Fitting a nanobody to a helical surface of ribosome-binding factor A

A protein surface that mixes charged and nonpolar side chains poses a double problem. A binder gains by shielding the nonpolar groups from water, but any polar group covered along with them needs a new hydrogen-bonding partner. Ribosome-binding factor A from Psittacicella presents such a surface on its helices and adjoining loops, and the binder here is a nanobody. All structures and changes in binding described below are computed predictions, not measurements.

Target sequence: MQKNFKRSDRVASEIQKQLSIILQREINANEYGLISVNKIEISPDLMYVKAFVSFLDLGNSNLLSTEEKLKHLSKQTPYIRSLLSKSVKLRVVPEIRFIHDDSADKLDHMNRLIKSINKTA

Starting nanobody sequence: EVQLVESGGGLVQPGGSLRLSCAASGFYDERFSMSWVRQAPGKGLEWVATISGDGDITDYVDSVKGRFTISRDNAKKSLYLQMNSLRAEDTAVYYCAKGAFPPRSGESRGQGTLVTVSS

A model of the two together, with the target as the first chain:
Amino acid sequence: MQKNFKRSDRVASEIQKQLSIILQREINANEYGLISVNKIEISPDLMYVKAFVSFLDLGNSNLLSTEEKLKHLSKQTPYIRSLLSKSVKLRVVPEIRFIHDDSADKLDHMNRLIKSINKTA
Amino acid sequence: EVQLVESGGGLVQPGGSLRLSCAASGFYDERFSMSWVRQAPGKGLEWVATISGDGDITDYVDSVKGRFTISRDNAKKSLYLQMNSLRAEDTAVYYCAKGAFPPRSGESRGQGTLVTVSS
């Protein structure tokens, strides 16, 4: 059995863990809410990572839109990648792209649609 | 929670230098990045510089690269900004802040120190 798929799973798991610690440490929860790294997709060559994130609102954290939060996070990606490189034991740390996980938004949209149907009935 | 107090601001001529200090007290975690942000009169907050917990990684806004140097001393729970070759557009209230992202809340930044660059 080839070990590459197990190694990529272990690398993705370690990146998810370390990235979650870094983002929770470095991001002001009062302004961004609690950030969650929900999923890591890693390329077969371990050079590229998609990090799927979501933001749980806290207090006044809704003053920034989700789009604005993601824009700020994306601007700081090179710095965050530098922090990650000190935390993980990889020879080359992958390029990282942050992607909004809209699963909760899609569920919320569906719930609002159900409510509006009930309201008009 | 960490409390932050900035100092070292003042009136300086163009081309001059100032060194800002930020003293942290309360719960100080050396693993956090620390940042300087500024707010010019009538403008929003602008990120200026960030330094990693151990000091090895720094980043600066382009307009201050080569003129400003961020540093920290974890034993003294202090953050510094050495500002050289100051320009009129550097006039602002400067804040230190916990983390790599610009804060909007006072809990994550100090009360500020005013830097005025005027001939």

Numbering runs sequentially along each chain and follows no antibody scheme. In the starting model, Ser33 in the binder's first recognition loop, CDR1, hydrogen-bonds to target Glu26 and Tyr79. CDR2 lies along the target helix bearing Tyr79, Leu83 and Lys86, while CDR3 sets Phe101 among target Ile27, Tyr32, Leu73 and their neighbours. Each trial alters the current lead, the best design so far, beginning with this one.

The first trial puts tyrosine in place of Thr50 in CDR2, with threonine in place of Phe101 and lysine in place of Pro103 in CDR3. The combination is predicted to destabilize the complex greatly. Thr50 had rested against target Tyr79, Phe101 had covered a largely nonpolar patch, and Pro103 had only grazed the target. The variant cannot be placed reliably. Losing the large hydrophobic side chain is a plausible cause, but the changes cannot be judged separately.

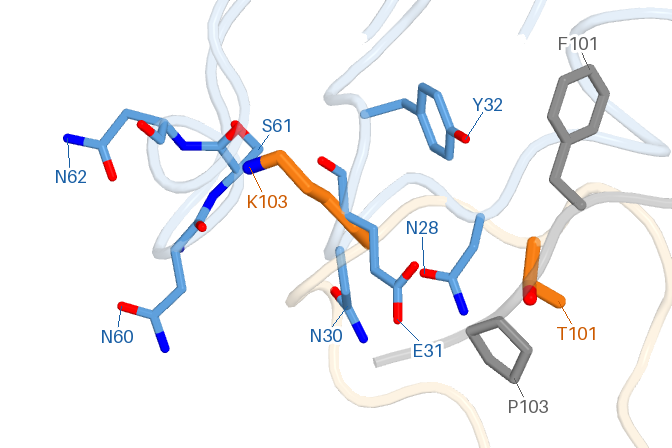
Threonine in place of Phe101 and lysine in place of Pro103, overlaid on the earlier pose near target Asn28, Glu31 and Tyr32, with old side chains gray, new ones orange and target residues blue. In every panel, a dashed line is a polar contact in that particular model; the discussion ignores those that don't recur across predictions.

The second trial, leucine in place of Phe101, is expected to enhance affinity. Leucine keeps the ring's contacts with target Ile27, Tyr32, Leu73 and Gln76 and gives up those with Glu26, His72 and Ile80. Elsewhere, binder Trp47 meets target Gln76, binder Asp59 meets target Tyr79, and the backbone of binder Pro102 bonds to target Tyr32, although binder Ala100 loses a hydrogen bond to target Glu26. A smaller hydrophobe may let the surrounding surfaces settle together. This variant becomes the current lead.

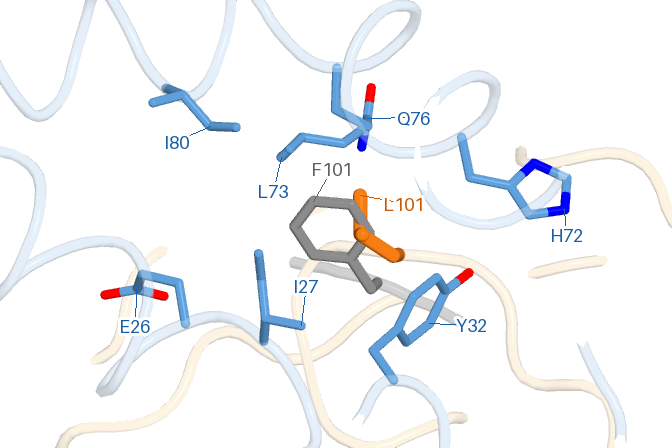
Leucine in place of Phe101, among target Ile27, Tyr32, Leu73 and Gln76.

Next come valine in place of Ile57 in CDR2 and, in CDR3, leucine in place of Pro102 and glycine in place of Glu107. Together they are predicted to stabilize the complex. Valine still touches target Tyr79, Leu83 and Lys86, though no longer Ser82. Leucine preserves proline's backbone bond to target Tyr32 and its contact with His72. Glycine gives up a hydrogen bond to target Asn60, and binder Pro103 eases away from target Glu31. These contacts do not explain the gain, but all three changes are carried forward.

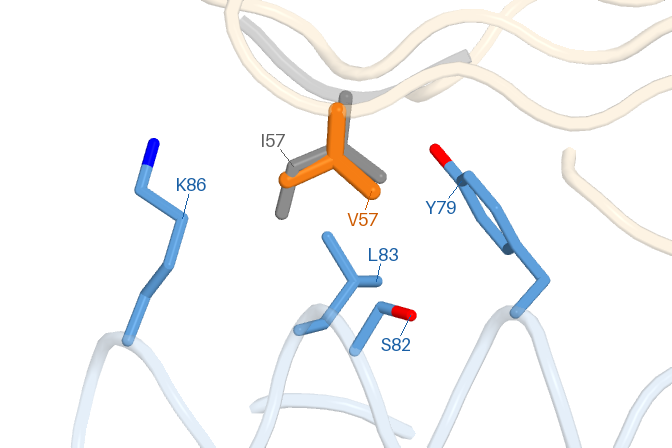
Valine in place of Ile57, beside target Tyr79, Ser82, Leu83 and Lys86.

With alanine in place of Ser33, leucine in place of Val57 and tyrosine in place of Leu102, the fourth trial is expected to reduce affinity sharply. No dependable binding geometry emerges. Alanine lacks the hydroxyl through which serine bonds to target Glu26 and Tyr79, which may matter, although the larger side chains facing target Leu83 and His72 could also interfere.

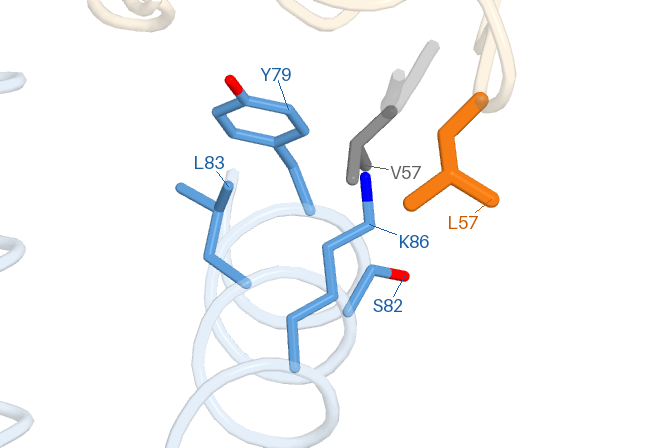
Leucine in place of Val57, with target Tyr79, Ser82, Leu83 and Lys86.

Asparagine in place of Asp56 in CDR2 is predicted to leave stability about the same. The neutral amide forfeits a salt bridge to target Lys86, and the bridge from binder Asp54 to that lysine also disappears. Such ion pairs may contribute little on balance, since water solvates the separated charges well. The current lead keeps its aspartate.

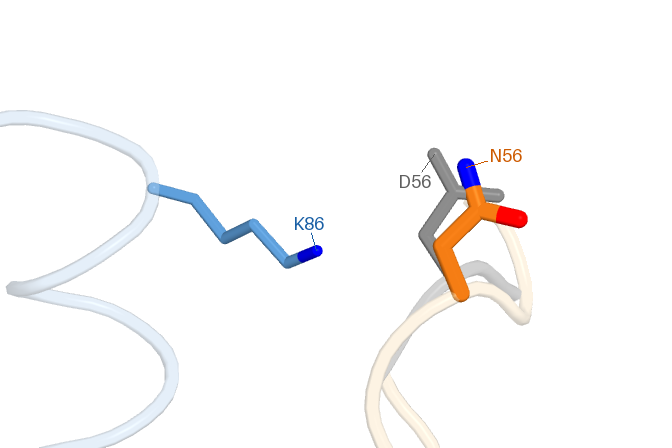
Asparagine in place of Asp56, near target Lys86.

The sixth trial combines tyrosine in place of Asp54, threonine in place of Leu102 and glutamate in place of Arg104. A large destabilization is predicted. The original residues had engaged target Lys86, Tyr32 with His72, and Glu31 with Leu64, respectively, and the variant's position is too uncertain to assign new contacts. A carboxylate near target Glu31 could be repelled, but the charge reversal is not tested alone. The changes are dropped.

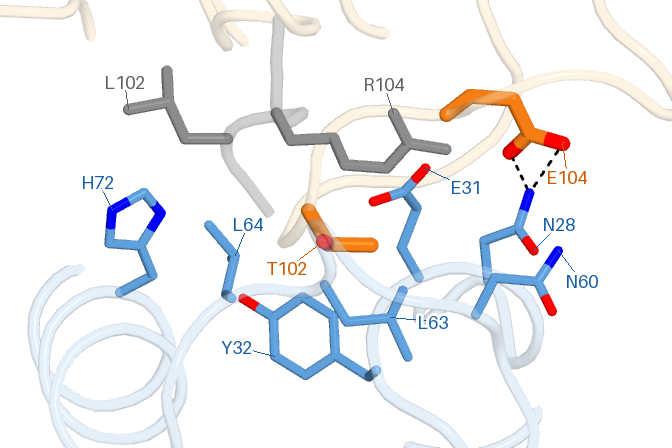
Threonine in place of Leu102 and glutamate in place of Arg104, with target Glu31, Tyr32, Leu64 and His72.

Asparagine in place of Arg31 in CDR1 leaves expected affinity essentially unchanged. Both residues merely brush target Arg25 and Glu26, so there seems to be little interaction to lose. The current lead stands.

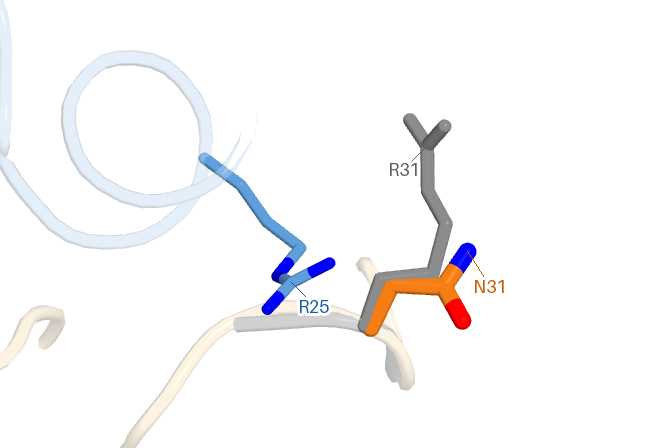
Asparagine in place of Arg31, next to target Arg25.

The eighth trial places histidine where Leu101 was, and is predicted to destabilize the complex strongly. Histidine retains contact with target Ile27 and Tyr32 but not with Leu73 or Gln76. Binder Trp47 and Thr50 also lose their hold on target Gln76, as does binder Asp59 on target Tyr79. The polar ring probably suits this nonpolar patch poorly and unsettles the wider interface. Leucine stays.

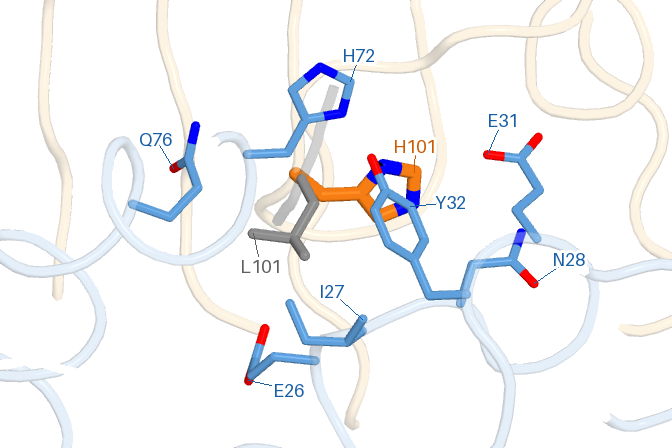
Histidine in place of Leu101, among target Ile27, Tyr32, His72 and Gln76.

Glycine in place of Arg31, isoleucine in place of Val57 and leucine in place of Pro103 are together expected to reduce affinity greatly. Yet new contacts appear: the glycine backbone bonds to target Arg25, isoleucine regains target Ser82, and leucine reaches target Glu31, Tyr32, Leu64 and His72. Binder Ala100 and Leu101 also engage target Glu26 more fully. Against this, binder Trp47, Thr50 and Asp59 lose the same interactions as in the preceding trial. Gains at one edge may come at the expense of a more valuable fit elsewhere, though no single change can be blamed. None is kept.

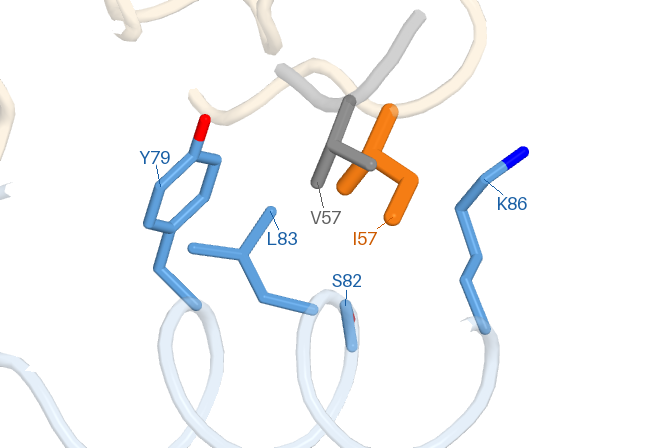
Isoleucine in place of Val57, beside target Tyr79, Ser82, Leu83 and Lys86.

In the tenth trial, histidine in place of Asp56 makes no appreciable difference to predicted stability. The salt bridge to target Lys86 gives way to a marginal contact, again suggesting that this ion pair is dispensable. The change is not adopted.

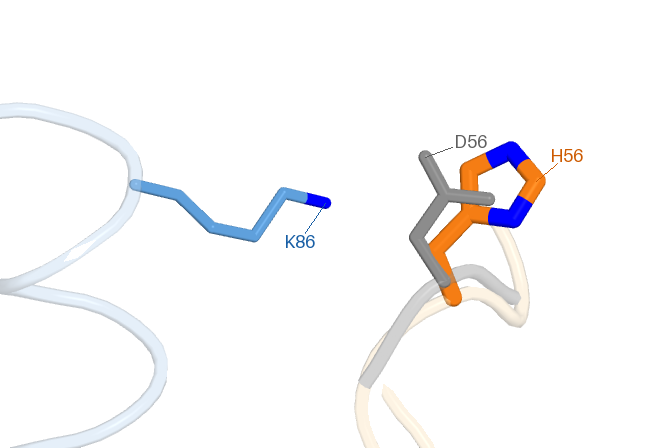
Histidine in place of Asp56, near target Lys86.

Asparagine in place of Leu101 is expected to reduce affinity severely. Where leucine had nestled against target Ile27, Tyr32, Leu73 and Gln76, the variant has no well-defined placement. The two side chains are similar in size, so polarity is the likely difficulty: an amide pays to shed water and recovers little on a nonpolar surface. The current lead is retained.

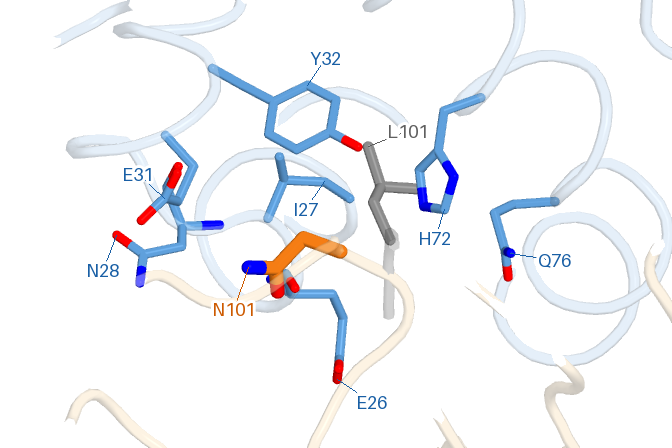
Asparagine in place of Leu101, with target Ile27, Tyr32, His72 and Gln76.

The twelfth trial restores phenylalanine in place of Leu101, a change predicted to destabilize the complex greatly. The ring recovers its extra contacts with target Glu26, His72 and Ile80, but the hydrogen bond from binder Thr50 to target Gln76 is lost. Hydrophobic character alone appears insufficient, and the bulkier ring may hold neighbouring groups apart. Leucine again stays.

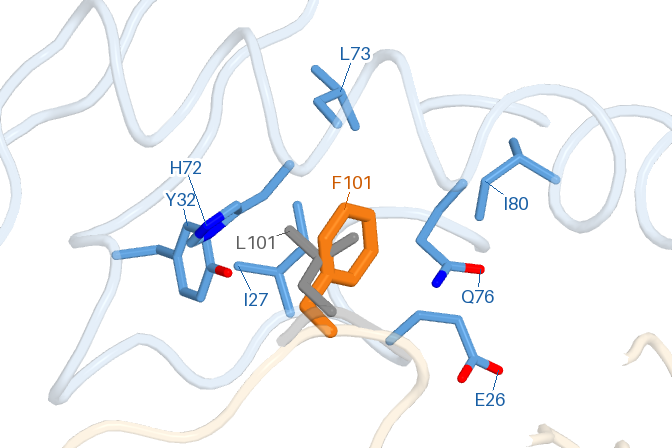
Phenylalanine in place of Leu101, among target Glu26, Ile27, Tyr32, His72, Leu73, Gln76 and Ile80.

For valine in place of Ser52 in CDR2, a large reduction in affinity is expected. Serine takes part in a backbone hydrogen bond with target Tyr79, whereas the variant is modelled in a different orientation, with valine against target Ser20, Ile21 and Gln24. The original arrangement may not accommodate a branched, nonpolar group here. The variant is set aside.

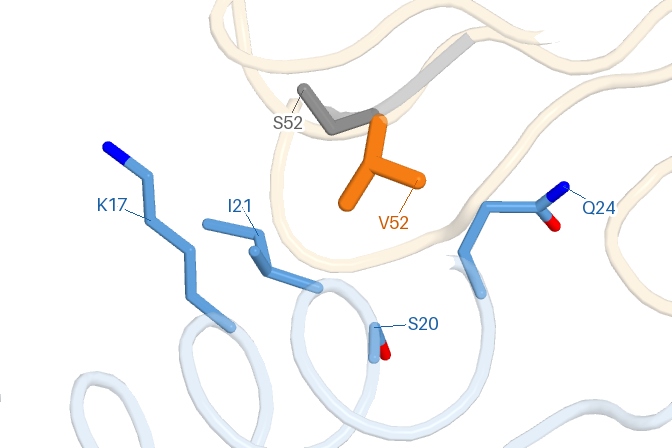
Valine in place of Ser52, with the old binder overlaid on the new pose beside target Lys17, Ser20, Ile21 and Gln24.

The fourteenth trial, asparagine in place of Ser33, is predicted to destabilize the complex severely and is not carried forward. Serine bonds to target Glu26 and Tyr79 while lying against the tyrosine, and the variant yields no trustworthy pose. Asparagine can also form hydrogen bonds, so the short reach and geometry of the hydroxyl probably matter more than polarity as such.

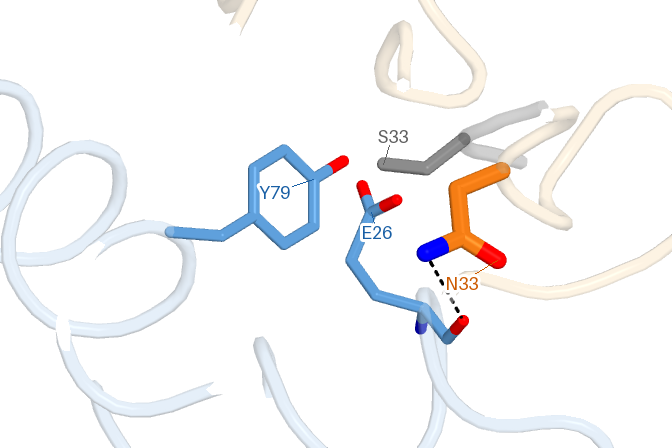
Asparagine in place of Ser33, with target Glu26 and Tyr79.

Alanine in place of Gly99 in CDR3 is expected to reduce affinity sharply. Glycine makes only glancing contact with target Glu26, yet adding a methyl group leaves the binding mode unresolved. Direct contacts do not account for this. The loop may need glycine's backbone freedom or lack room for a side chain, and the current lead keeps it.

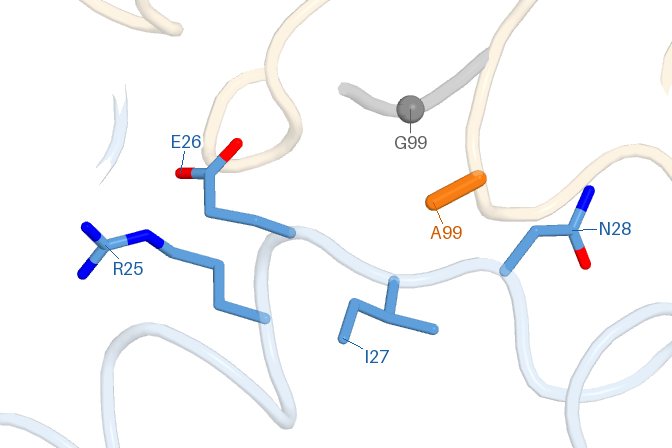
Alanine in place of Gly99, overlaid on the earlier pose near target Arg25, Glu26, Ile27 and Asn28.

Methionine in place of Phe32 in CDR1 is predicted to stabilize the complex. In the current lead, phenylalanine only skims target Arg25. Methionine instead lies against target Ile27 and Asn28, and binder Lys98 gains a contact with that asparagine. The flexible chain presumably reaches a surface that the rigid ring cannot. The change is kept.

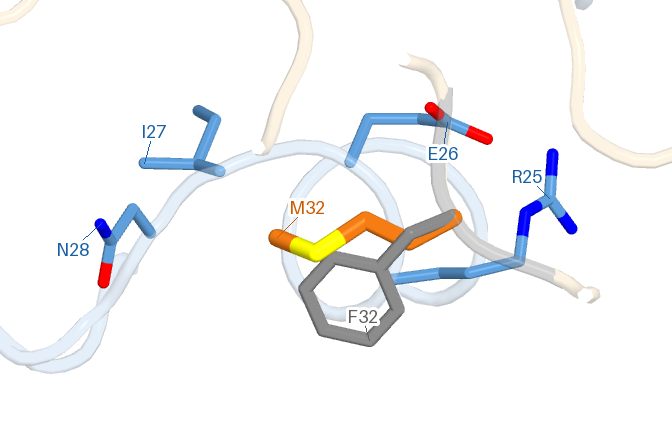
Methionine in place of Phe32, beside target Arg25, Glu26, Ile27 and Asn28.

The best design overall thus carries Met32, Val57, Leu101, Leu102 and Gly107. It is predicted to form a far more stable complex than the starting nanobody, and its interface is modelled with confidence.

Final nanobody sequence: EVQLVESGGGLVQPGGSLRLSCAASGFYDERMSMSWVRQAPGKGLEWVATISGDGDVTDYVDSVKGRFTISRDNAKKSLYLQMNSLRAEDTAVYYCAKGALLPRSGGSRGQGTLVTVSS

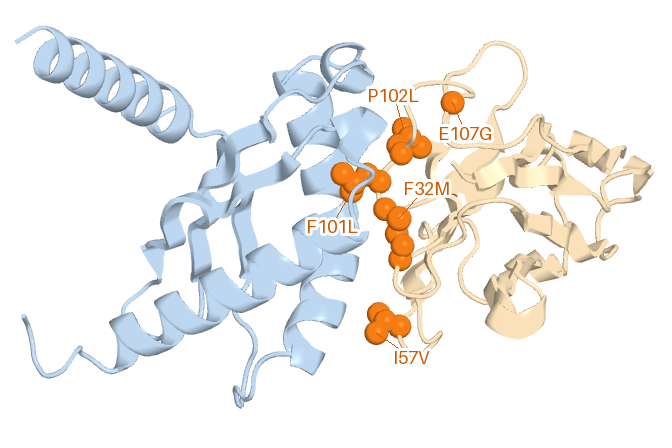
The whole final complex, with the target pale blue, the binder pale orange and side chains that differ from the start shown as orange spheres.

Against this target, the predictions favor a medium-sized aliphatic side chain at binder position 101, facing target Ile27, Tyr32 and Leu73, and a flexible hydrophobe at position 32, beside target Ile27 and Asn28. They favor keeping binder Ser33 for its bonds to target Glu26 and Tyr79, along with the small Ser52 and Gly99. The better designs also bring binder Trp47, Thr50 and Asp59 against target Gln76 and Tyr79. Binder Val57, Leu102 and Gly107 are supported only as a group, while the charges at positions 31 and 56 appear optional.

The predictions disfavor polar or aromatic replacements at binder position 101, added bulk at positions 33, 52 and 99, and extra contacts gained at the cost of the fit around target Gln76 and Tyr79.